# Antibody edits at the surface of a Tox-PL-2 domain protein

A loop glycine, offering only its backbone for hydrogen bonding, marks this site on the Tox-PL-2 domain-containing protein of Flavihumibacter sp. CACIAM 22H1. The binder is an antibody Fv. All structures are computed rather than measured, and every statement about binding is a prediction drawn from a modelled interface.

Target: MPDGRDVSKIVKGAGGEVRIFEINIGKNGLIGTPTKQLADNGMHRYVEVSIGNEVRIYDNFHPDGILKNDYIKEIGGIINGRIIEGEELIKSAKLIK

Starting design: VH: QVQLVQSGAEVKKPGSSVKVSCKASGGTLSRSTVSWVRQAPGQGLEWMGWIYPGDGRTNYAQKFQGRVIITADESSNTAYMELNSLKSEDTAVYYCAKLHSDEDYDSDSDPYYALDIWGQGTMVTVSS VL: DIVLTQTPLSLPVSLGDQASISCRSSQSLQSGSGSLLLHWYLQKPGQSPKLLIYKVSNRFSGVPDRFSGSGSGTDFTLKISRVEAEDLGVYFCSQANMRFRLTFGAGTKLELK

A model of the two together, with the target as the first chain:
């Protein structure tokens, strides 16, 4: 995870925004991509960087960033018999910073 | 304990469709993802897709995309699988199975993330 | 999709033998958190599959302790320490991803010599 203070200053200097979000689907929830599991405690943090019309997501599996729309297509979760798709996961995310 | 009871065996002609039902008793399907899995005679298991009956969302295996329709009716506690444009290679036993869920889930629960309850299977024979 | 290759496809045994069944995945199955969704099912003759081992090594309710699962990455194993008549049937490994798209191995038939 990049240092939020340094990245935020650089991004704001370019006219953009940096935000940190947390997904929480409940204890023992699984969050991941089709090939990799991001979390097994139901909690996952990511950084959203917006510059102009482009929004990119950064997390442990996307250190160079991924377009938000592509992230939504890739991420998923499972808790107690319910499968949660990326749009719902992202809509449920809470702003931390 | 939830039990899954499937509709009876069917004999179909090539080009037709089949719709298999999967009724739950002893619990509700609305909070449990249901998968359909088939098994051709003497062959292994092949996942076809799942449905979450609580909101109707589905996900299909690529092989069956465009031919399979999985639905659920919450009022009858029943899931359905419809397979269209049948061919002789679709001759198989079709199973429904549910993803593990606890009705009184709490923070100490540890769901298995596996298909823990299976229906008895429905034989579909497609004769050319 | 991830392909699971089981070996052997047929495993003839005598009662009391130890049995070992391999499941190999086409891609390394990785979990940063340790909850790997690799499971084993047993299908006895004329029956539906039943869950036997979940998450690599956990025995499902009612499964005797002569059954054990292990493995990581690409290589997974189911062992039976002493085969009994009720253990005969076809064993399938399966894997799921976070969107619960499943694949199964082709099965290993455990049968009497």
């Amino acid at each position: 995870m990049p240092d939020g203070r340094d990245v935020s200053k650089i991004v704001k200097g370019a006219g953009g925004e940096v935000r940190i979000f947390e997904i929480n689907i409940g204890k023992n929830g699984l969050i991941g991509t089709p090939t990799k599991q991001l979390a097994d405690n139901g909690m996952h943090r990511y950084v959203e960087v917006s510059i102009g019309n482009e929004v990119r997501i950064y997390d442990n599996f996307h250190p160079d960033g991924i377009l938000k729309n592509d992230y939504i297509k890739e991420i998923g979760g499972i808790i107690n018999g319910r499968i949660i798709e990326g749009e719902e996961l992202i809509k449920s995310a809470k702003l931390i910073k | 304990q939830v039990q899954l009871v499937q509709s009876g065996a069917e004999v179909k002609k090539p080009g037709s469709s089949v719709k298999v039902s999967c009724k739950a008793s002893g619990g509700t399907l609305s909070r449990s993802t249901v998968s359909w899995v088939r098994q051709a005679p003497g062959q292994g298991l092949e996942w076809m897709g799942w449905i979450y009956p609580g909101d109707g969302r589905t996900n299909y295996a690529q092989k069956f995309q465009g031919r399979v329709i999985i639905t659920a009716d919450e009022s009858s506690n029943t899931a359905y699988m419809e397979l269209n444009s049948l061919k002789s290679e679709d001759t198989a036993v079709y199973y429904c199975a549910k993803l593990h869920s606890d009705e009184d889930y709490d923070s100490d629960s540890d769901p298995y993330y596996a298909l823990d309850i299976w229906g008895q299977g429905t034989m579909v024979t497609v004769s050319s | 999709d991830i392909v699971l290759t089981q070996t052997p496809l047929s495993l003839p045994v005598s009662l009391g033998d130890q049995a070992s069944i391999s499941c190999r995945s086409s891609q390394s199955l990785q979990s940063g958190s340790g909850s790997l969704l690799l499971h084993w099912y047993l299908q006895k003759p004329g029956q539906s599959p039943k869950l036997l081992i979940y998450k690599v090594s956990n025995r499902f309710s009612g499964v005797p302790d002569r059954f054990s699962g292990s493995g990581s990455g690409t290589d997974f194993t189911l062992k039976i320490s002493r085969v009994e008549a009720e253990d005969l049937g076809v064993y399938f490994c399966s894997q799921a991803n976070m969107r619960f798209r499943l694949t199964f191995g082709a099965g290993t038939k455990l049968e009497l010599k």

HC and LC mark the binder's heavy and light chains, and unprefixed residues belong to the target. Numbering is sequential along each chain.

At the start, that glycine, G81, hydrogen-bonds with HC T33 and HC H100. Nearby strands present L30, I78 and I83 to hydrophobic side chains from both antibody chains. Each variant is built from the incumbent, the best design so far, and compared with it.

## 1. LC G32→W and LC S35→R

The predicted verdict on LC G32→W with LC S35→R is detrimental. In CDR-L1, the glycine only grazes Q37, whereas tryptophan lies against Q37, L38 and A39. Arginine trades serine's backbone hydrogen bond to Q37 for contacts with N28, L30 and D40, and LC S33 also bonds to D40. The added contacts do not explain the decline, though loop strain might.

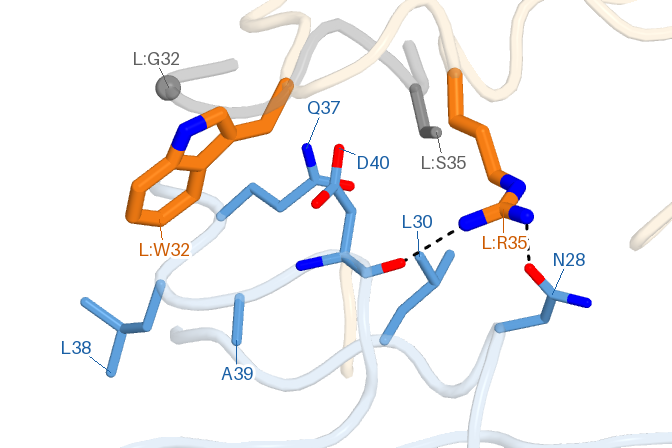
LC S35→R and LC G32→W near N28, L30 and Q37 to D40, with old side chains gray, new ones orange and target residues blue. Dashes in these pictures mark polar contacts in a single prediction; the text goes by what most predictions agree on, which may be fewer bonds.

## 2. HC Y105→M and LC S33→A

HC Y105→M with LC S33→A is likely a setback. The CDR-H3 tyrosine rests on I79 and N80 and hydrogen-bonds to the K27 backbone, while the CDR-L1 serine is peripheral. The variant cannot be placed reliably, so losing the ring and hydroxyl is only a plausible cause.

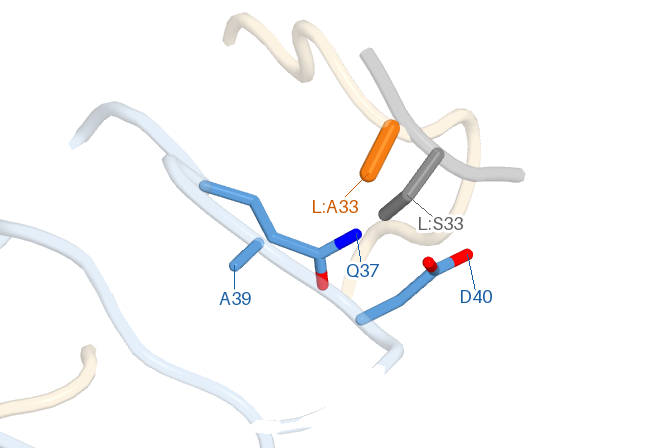
LC S33→A near Q37, A39 and D40.

## 3. LC L37→I and LC F100→I

With LC L37→I and LC F100→I engineered in, the target is expected to find the binder a far looser partner. The CDR-L1 leucine meets L30, and the CDR-L3 phenylalanine covers I78 and I83. No dependable pose emerges. Both replacements remain hydrophobic, which suggests that shape matters at one or both positions.

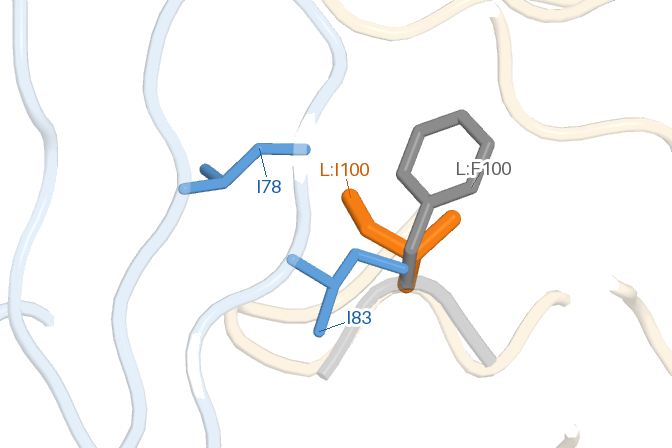
LC F100→I beside I78 and I83.

## 4. HC N59→W and LC S31→D

HC N59→W with LC S31→D is computed to be strongly detrimental. The CDR-H2 asparagine brushes E85, and the CDR-L1 serine sits against Q37. Tryptophan may crowd the edge of the interface, but the new geometry is uncertain and neither edit can be singled out.

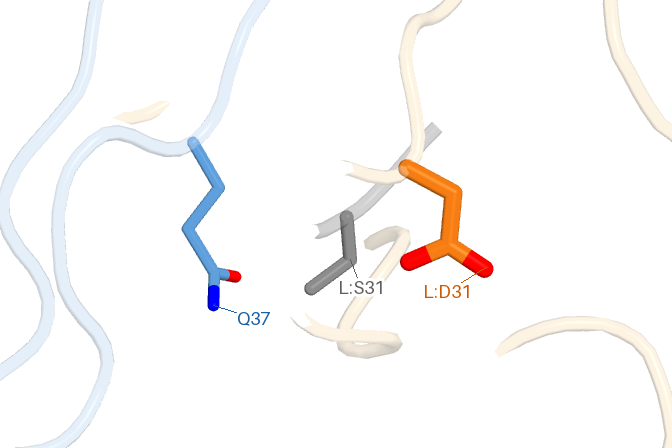
LC S31→D beside Q37.

## 5. HC Y52→A and LC S31→E

HC Y52→A with LC S31→E is likely a major setback. Alanine removes the CDR-H2 ring that lies against R82, while glutamate replaces the serine at Q37. Aromatic rings pair well with arginine, so that loss is a reasonable suspect, although no trustworthy pose is available to check it.

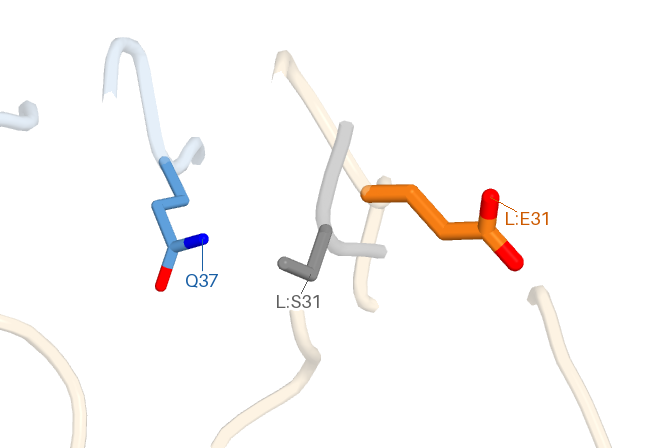
LC S31→E beside Q37.

## 6. HC Y113→W

If HC Y113→W is introduced, the binder is predicted to become a much looser partner. This CDR-H3 tyrosine hydrogen-bonds to the N28 backbone and nestles against L30 and I78. The variant has no reliable placement. Tryptophan is bulkier and lacks the hydroxyl, so it probably cannot reproduce that fit.

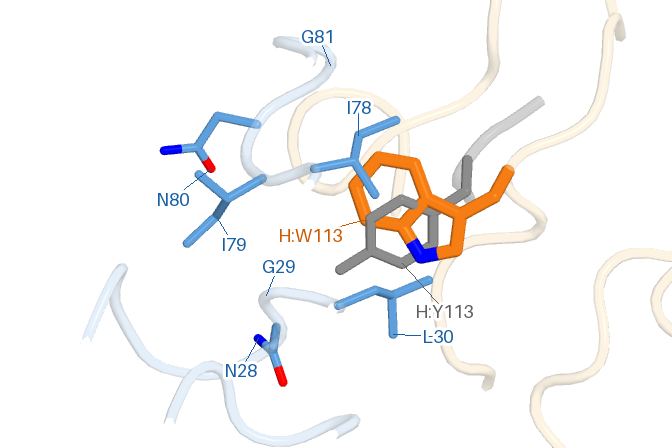
HC Y113→W among N28 to L30 and I78 to G81.

## 7. HC D102→P and HC S107→D

The modelled verdict on HC D102→P with HC S107→D is detrimental. Proline still touches N80 but, lacking an amide hydrogen, does not keep the CDR-H3 backbone hydrogen bond to it. The new aspartate loses serine's hold on K27, despite its complementary charge. HC Y105 also leaves N80, and HC S109 releases N28. Gains elsewhere, at N28, I78 and F61, apparently do not compensate.

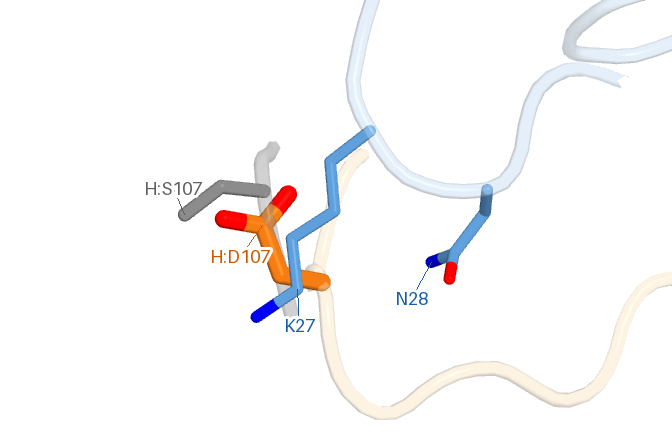
HC S107→D near K27 and N28.

## 8. LC L29→D

LC L29→D is likely an improvement and becomes the incumbent. Neither residue at this CDR-L1 position makes lasting contact with the target. Elsewhere, HC R57 gains a salt bridge with E85, HC P111 reaches N28, and LC M98 reaches T33. The effect appears indirect, perhaps through a change in loop shape or in how the Fv sits.

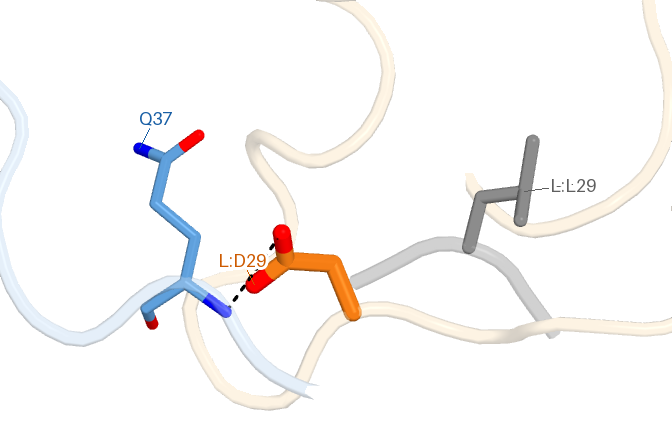
LC L29→D with Q37, the old binder laid onto the new pose.

## 9. LC M98→F and LC R99→H

With LC M98→F and LC R99→H, the target is expected to find the binder a tighter partner, and both CDR-L3 edits carry forward. Phenylalanine keeps methionine's packing on L30, I31, G32 and Q37, exchanges T33 and I78 for K36, and pairs its backbone with that of G77.

Arginine bonds to the backbone of K73, E74 and I75. Histidine keeps the E74 bond and the contact with P34, lies against I75 and G76, and hydrogen-bonds to E85, which loses its salt bridge to HC R57. The rings may suit the flat surface around these glycines, but their contributions cannot be separated.

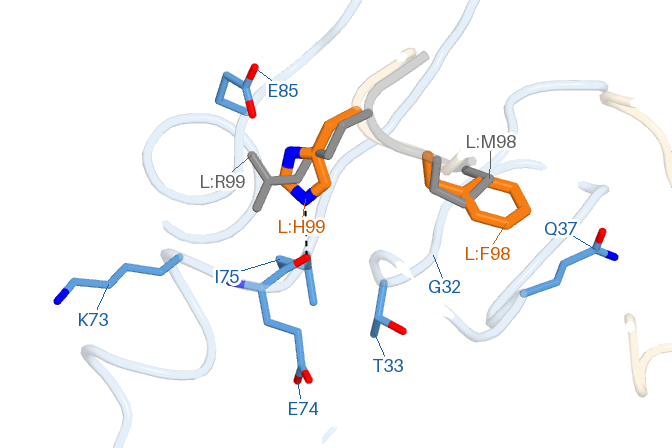
LC M98→F and LC R99→H near G32, T33, Q37, K73 to I75 and E85.

## 10. HC R31→K

The predicted verdict on HC R31→K is inconsequential, and the incumbent stands. Both side chains are positive, and both merely skim N80 and G81 from CDR-H1.

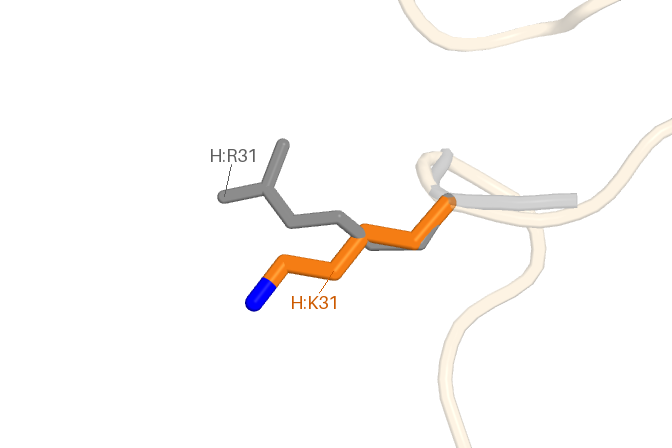
HC R31→K, with no target residue close enough to draw.

## 11. HC R31→K and HC S101→T

HC R31→K with HC S101→T is likely a large setback. Lysine remains peripheral. In CDR-H3, serine sits against N80, whereas threonine only brushes N80 and G81. HC L99 also loses I83, and HC S107 stops packing on K27. Since lysine alone changes little, threonine's extra methyl may displace the loop in this particular sequence context.

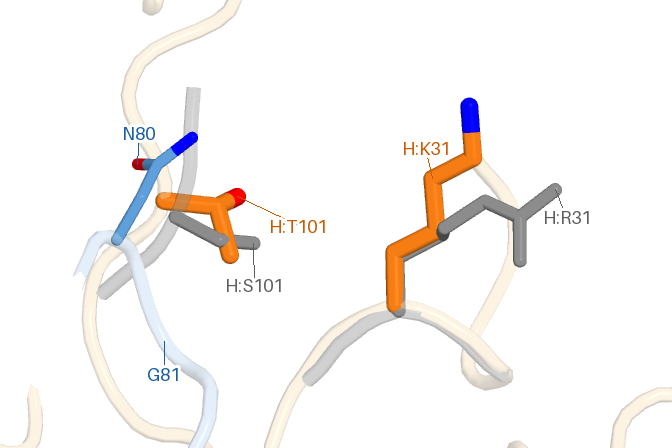
HC S101→T and HC R31→K near N80 and G81.

## 12. HC N59→K

If HC N59→K is introduced, a far looser partner is predicted. Lysine turns a glancing contact with E85 into a salt bridge. However, LC F98 loses its backbone bond to G77, LC L37 leaves I78, and HC L99 shifts from I83 to I78. The longer side chain may win its charge pair at the expense of the fit along the strands.

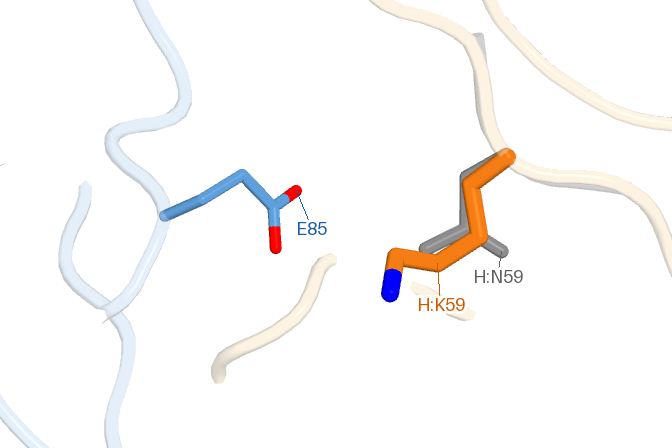
HC N59→K beside E85.

## 13. HC D102→E and LC N97→K

HC D102→E with LC N97→K is computed to be severely detrimental. The aspartate bonds through its backbone to N80, and the CDR-L3 asparagine rests on P34. Either longer side chain could disturb the fit, but the pose is too uncertain to tell.

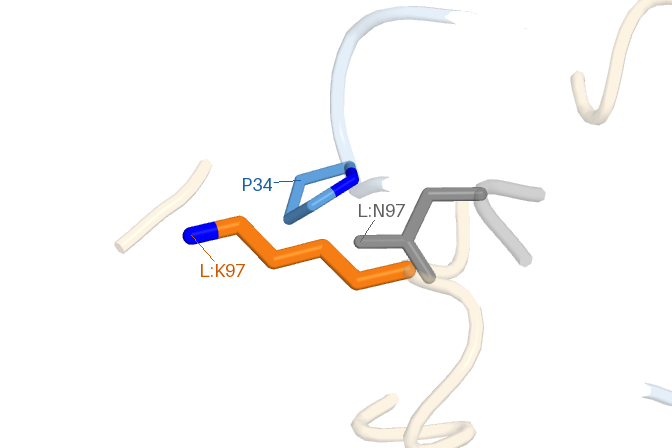
LC N97→K beside P34.

## 14. HC H100→A and LC S31→E

HC H100→A with LC S31→E is likely an improvement, and the pair joins the incumbent. Alanine keeps the CDR-H3 backbone bond to G81, which evidently needs no histidine ring. Glutamate replaces a now faint contact with Q37 by packing against F61, while HC S107 no longer packs on K27. Neither edit is isolated. The same glutamate appears in variant 5, so the accompanying edit or the background presumably matters.

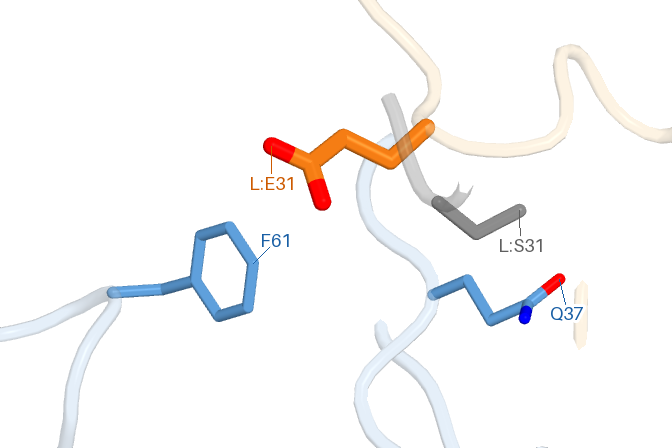
LC S31→E near Q37 and F61.

## 15. HC L99→H and LC N97→R

With HC L99→H and LC N97→R, the binder is expected to be a much looser partner. The CDR-H3 leucine lies against G81 and the asparagine against P34, and no credible pose survives their replacement. As in variant 13, a long cation may suit the proline surface poorly, though the HC edit could equally be responsible.

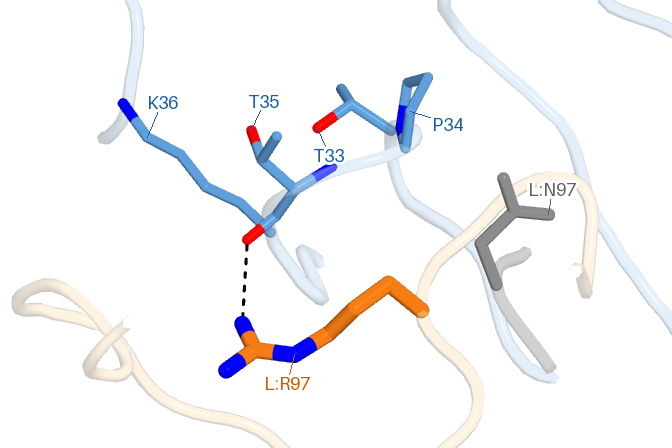
LC N97→R near T33, P34, T35 and K36.

## 16. HC S101→T

The modelled verdict on HC S101→T is inconsequential, so serine stays. Threonine keeps the contact with N80, and HC D108 gains a backbone bond to N28. The contrast with variant 11 suggests that tolerance depends on other residues, possibly the neighbouring HC A100.

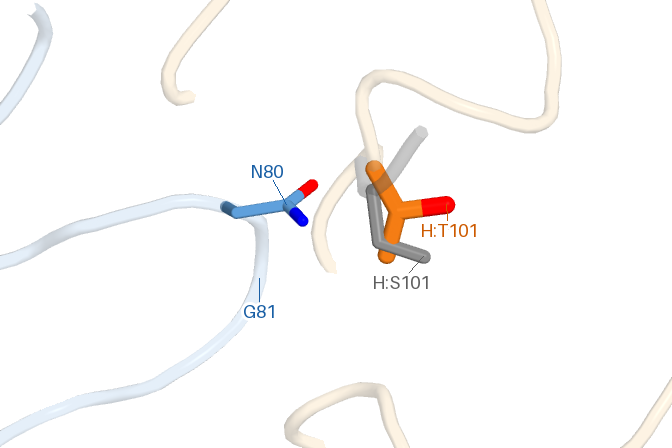
HC S101→T beside N80 and G81.

## What the predictions favor

The best design is variant 14, which carries HC H100→A, LC L29→D, LC S31→E, LC M98→F and LC R99→H. It is predicted to bind far better than the start, with a confidently modelled interface.

Final design: VH: QVQLVQSGAEVKKPGSSVKVSCKASGGTLSRSTVSWVRQAPGQGLEWMGWIYPGDGRTNYAQKFQGRVIITADESSNTAYMELNSLKSEDTAVYYCAKLASDEDYDSDSDPYYALDIWGQGTMVTVSS VL: DIVLTQTPLSLPVSLGDQASISCRSSQSDQEGSGSLLLHWYLQKPGQSPKLLIYKVSNRFSGVPDRFSGSGSGTDFTLKISRVEAEDLGVYFCSQANFHFRLTFGAGTKLELK

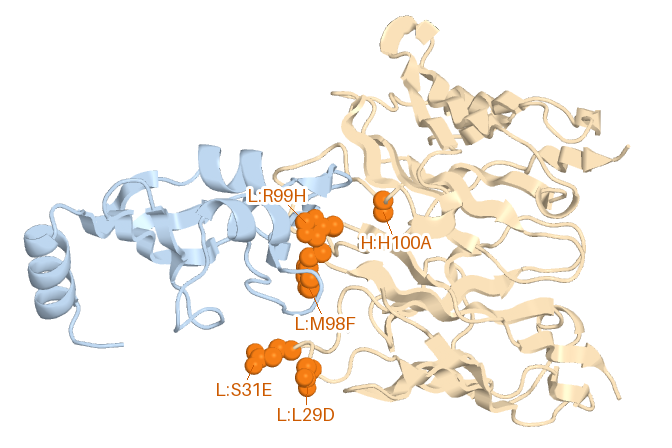
The final complex, with the target pale blue, the binder pale orange and side chains that differ from the start as orange spheres.

The predictions favor backbone hydrogen bonds to the N80–G81 loop from HC T33, HC A100 and HC D102, with a small side chain sufficient at HC position 100. The strands call for well-fitted hydrophobic groups: HC Y113 and LC L37 at L30, LC F100 at I78 and I83, HC W50 at I83, and HC Y52 against R82. The ring pair LC F98 and LC H99 is favored along G32 and E74 to G77. So are aspartate at LC position 29, outside the contact surface, and LC E31 at F61 when accompanied by HC A100.

The predictions argue against tryptophan at HC position 113 and lysine at HC position 59. Paired edits cast less certain doubt on long cations at LC position 97, proline at HC position 102, and removing the rings of HC Y52, HC Y105 or LC F100. An added contact, even a salt bridge, appears to be a poor trade if it unsettles the backbone pairing and hydrophobic fit.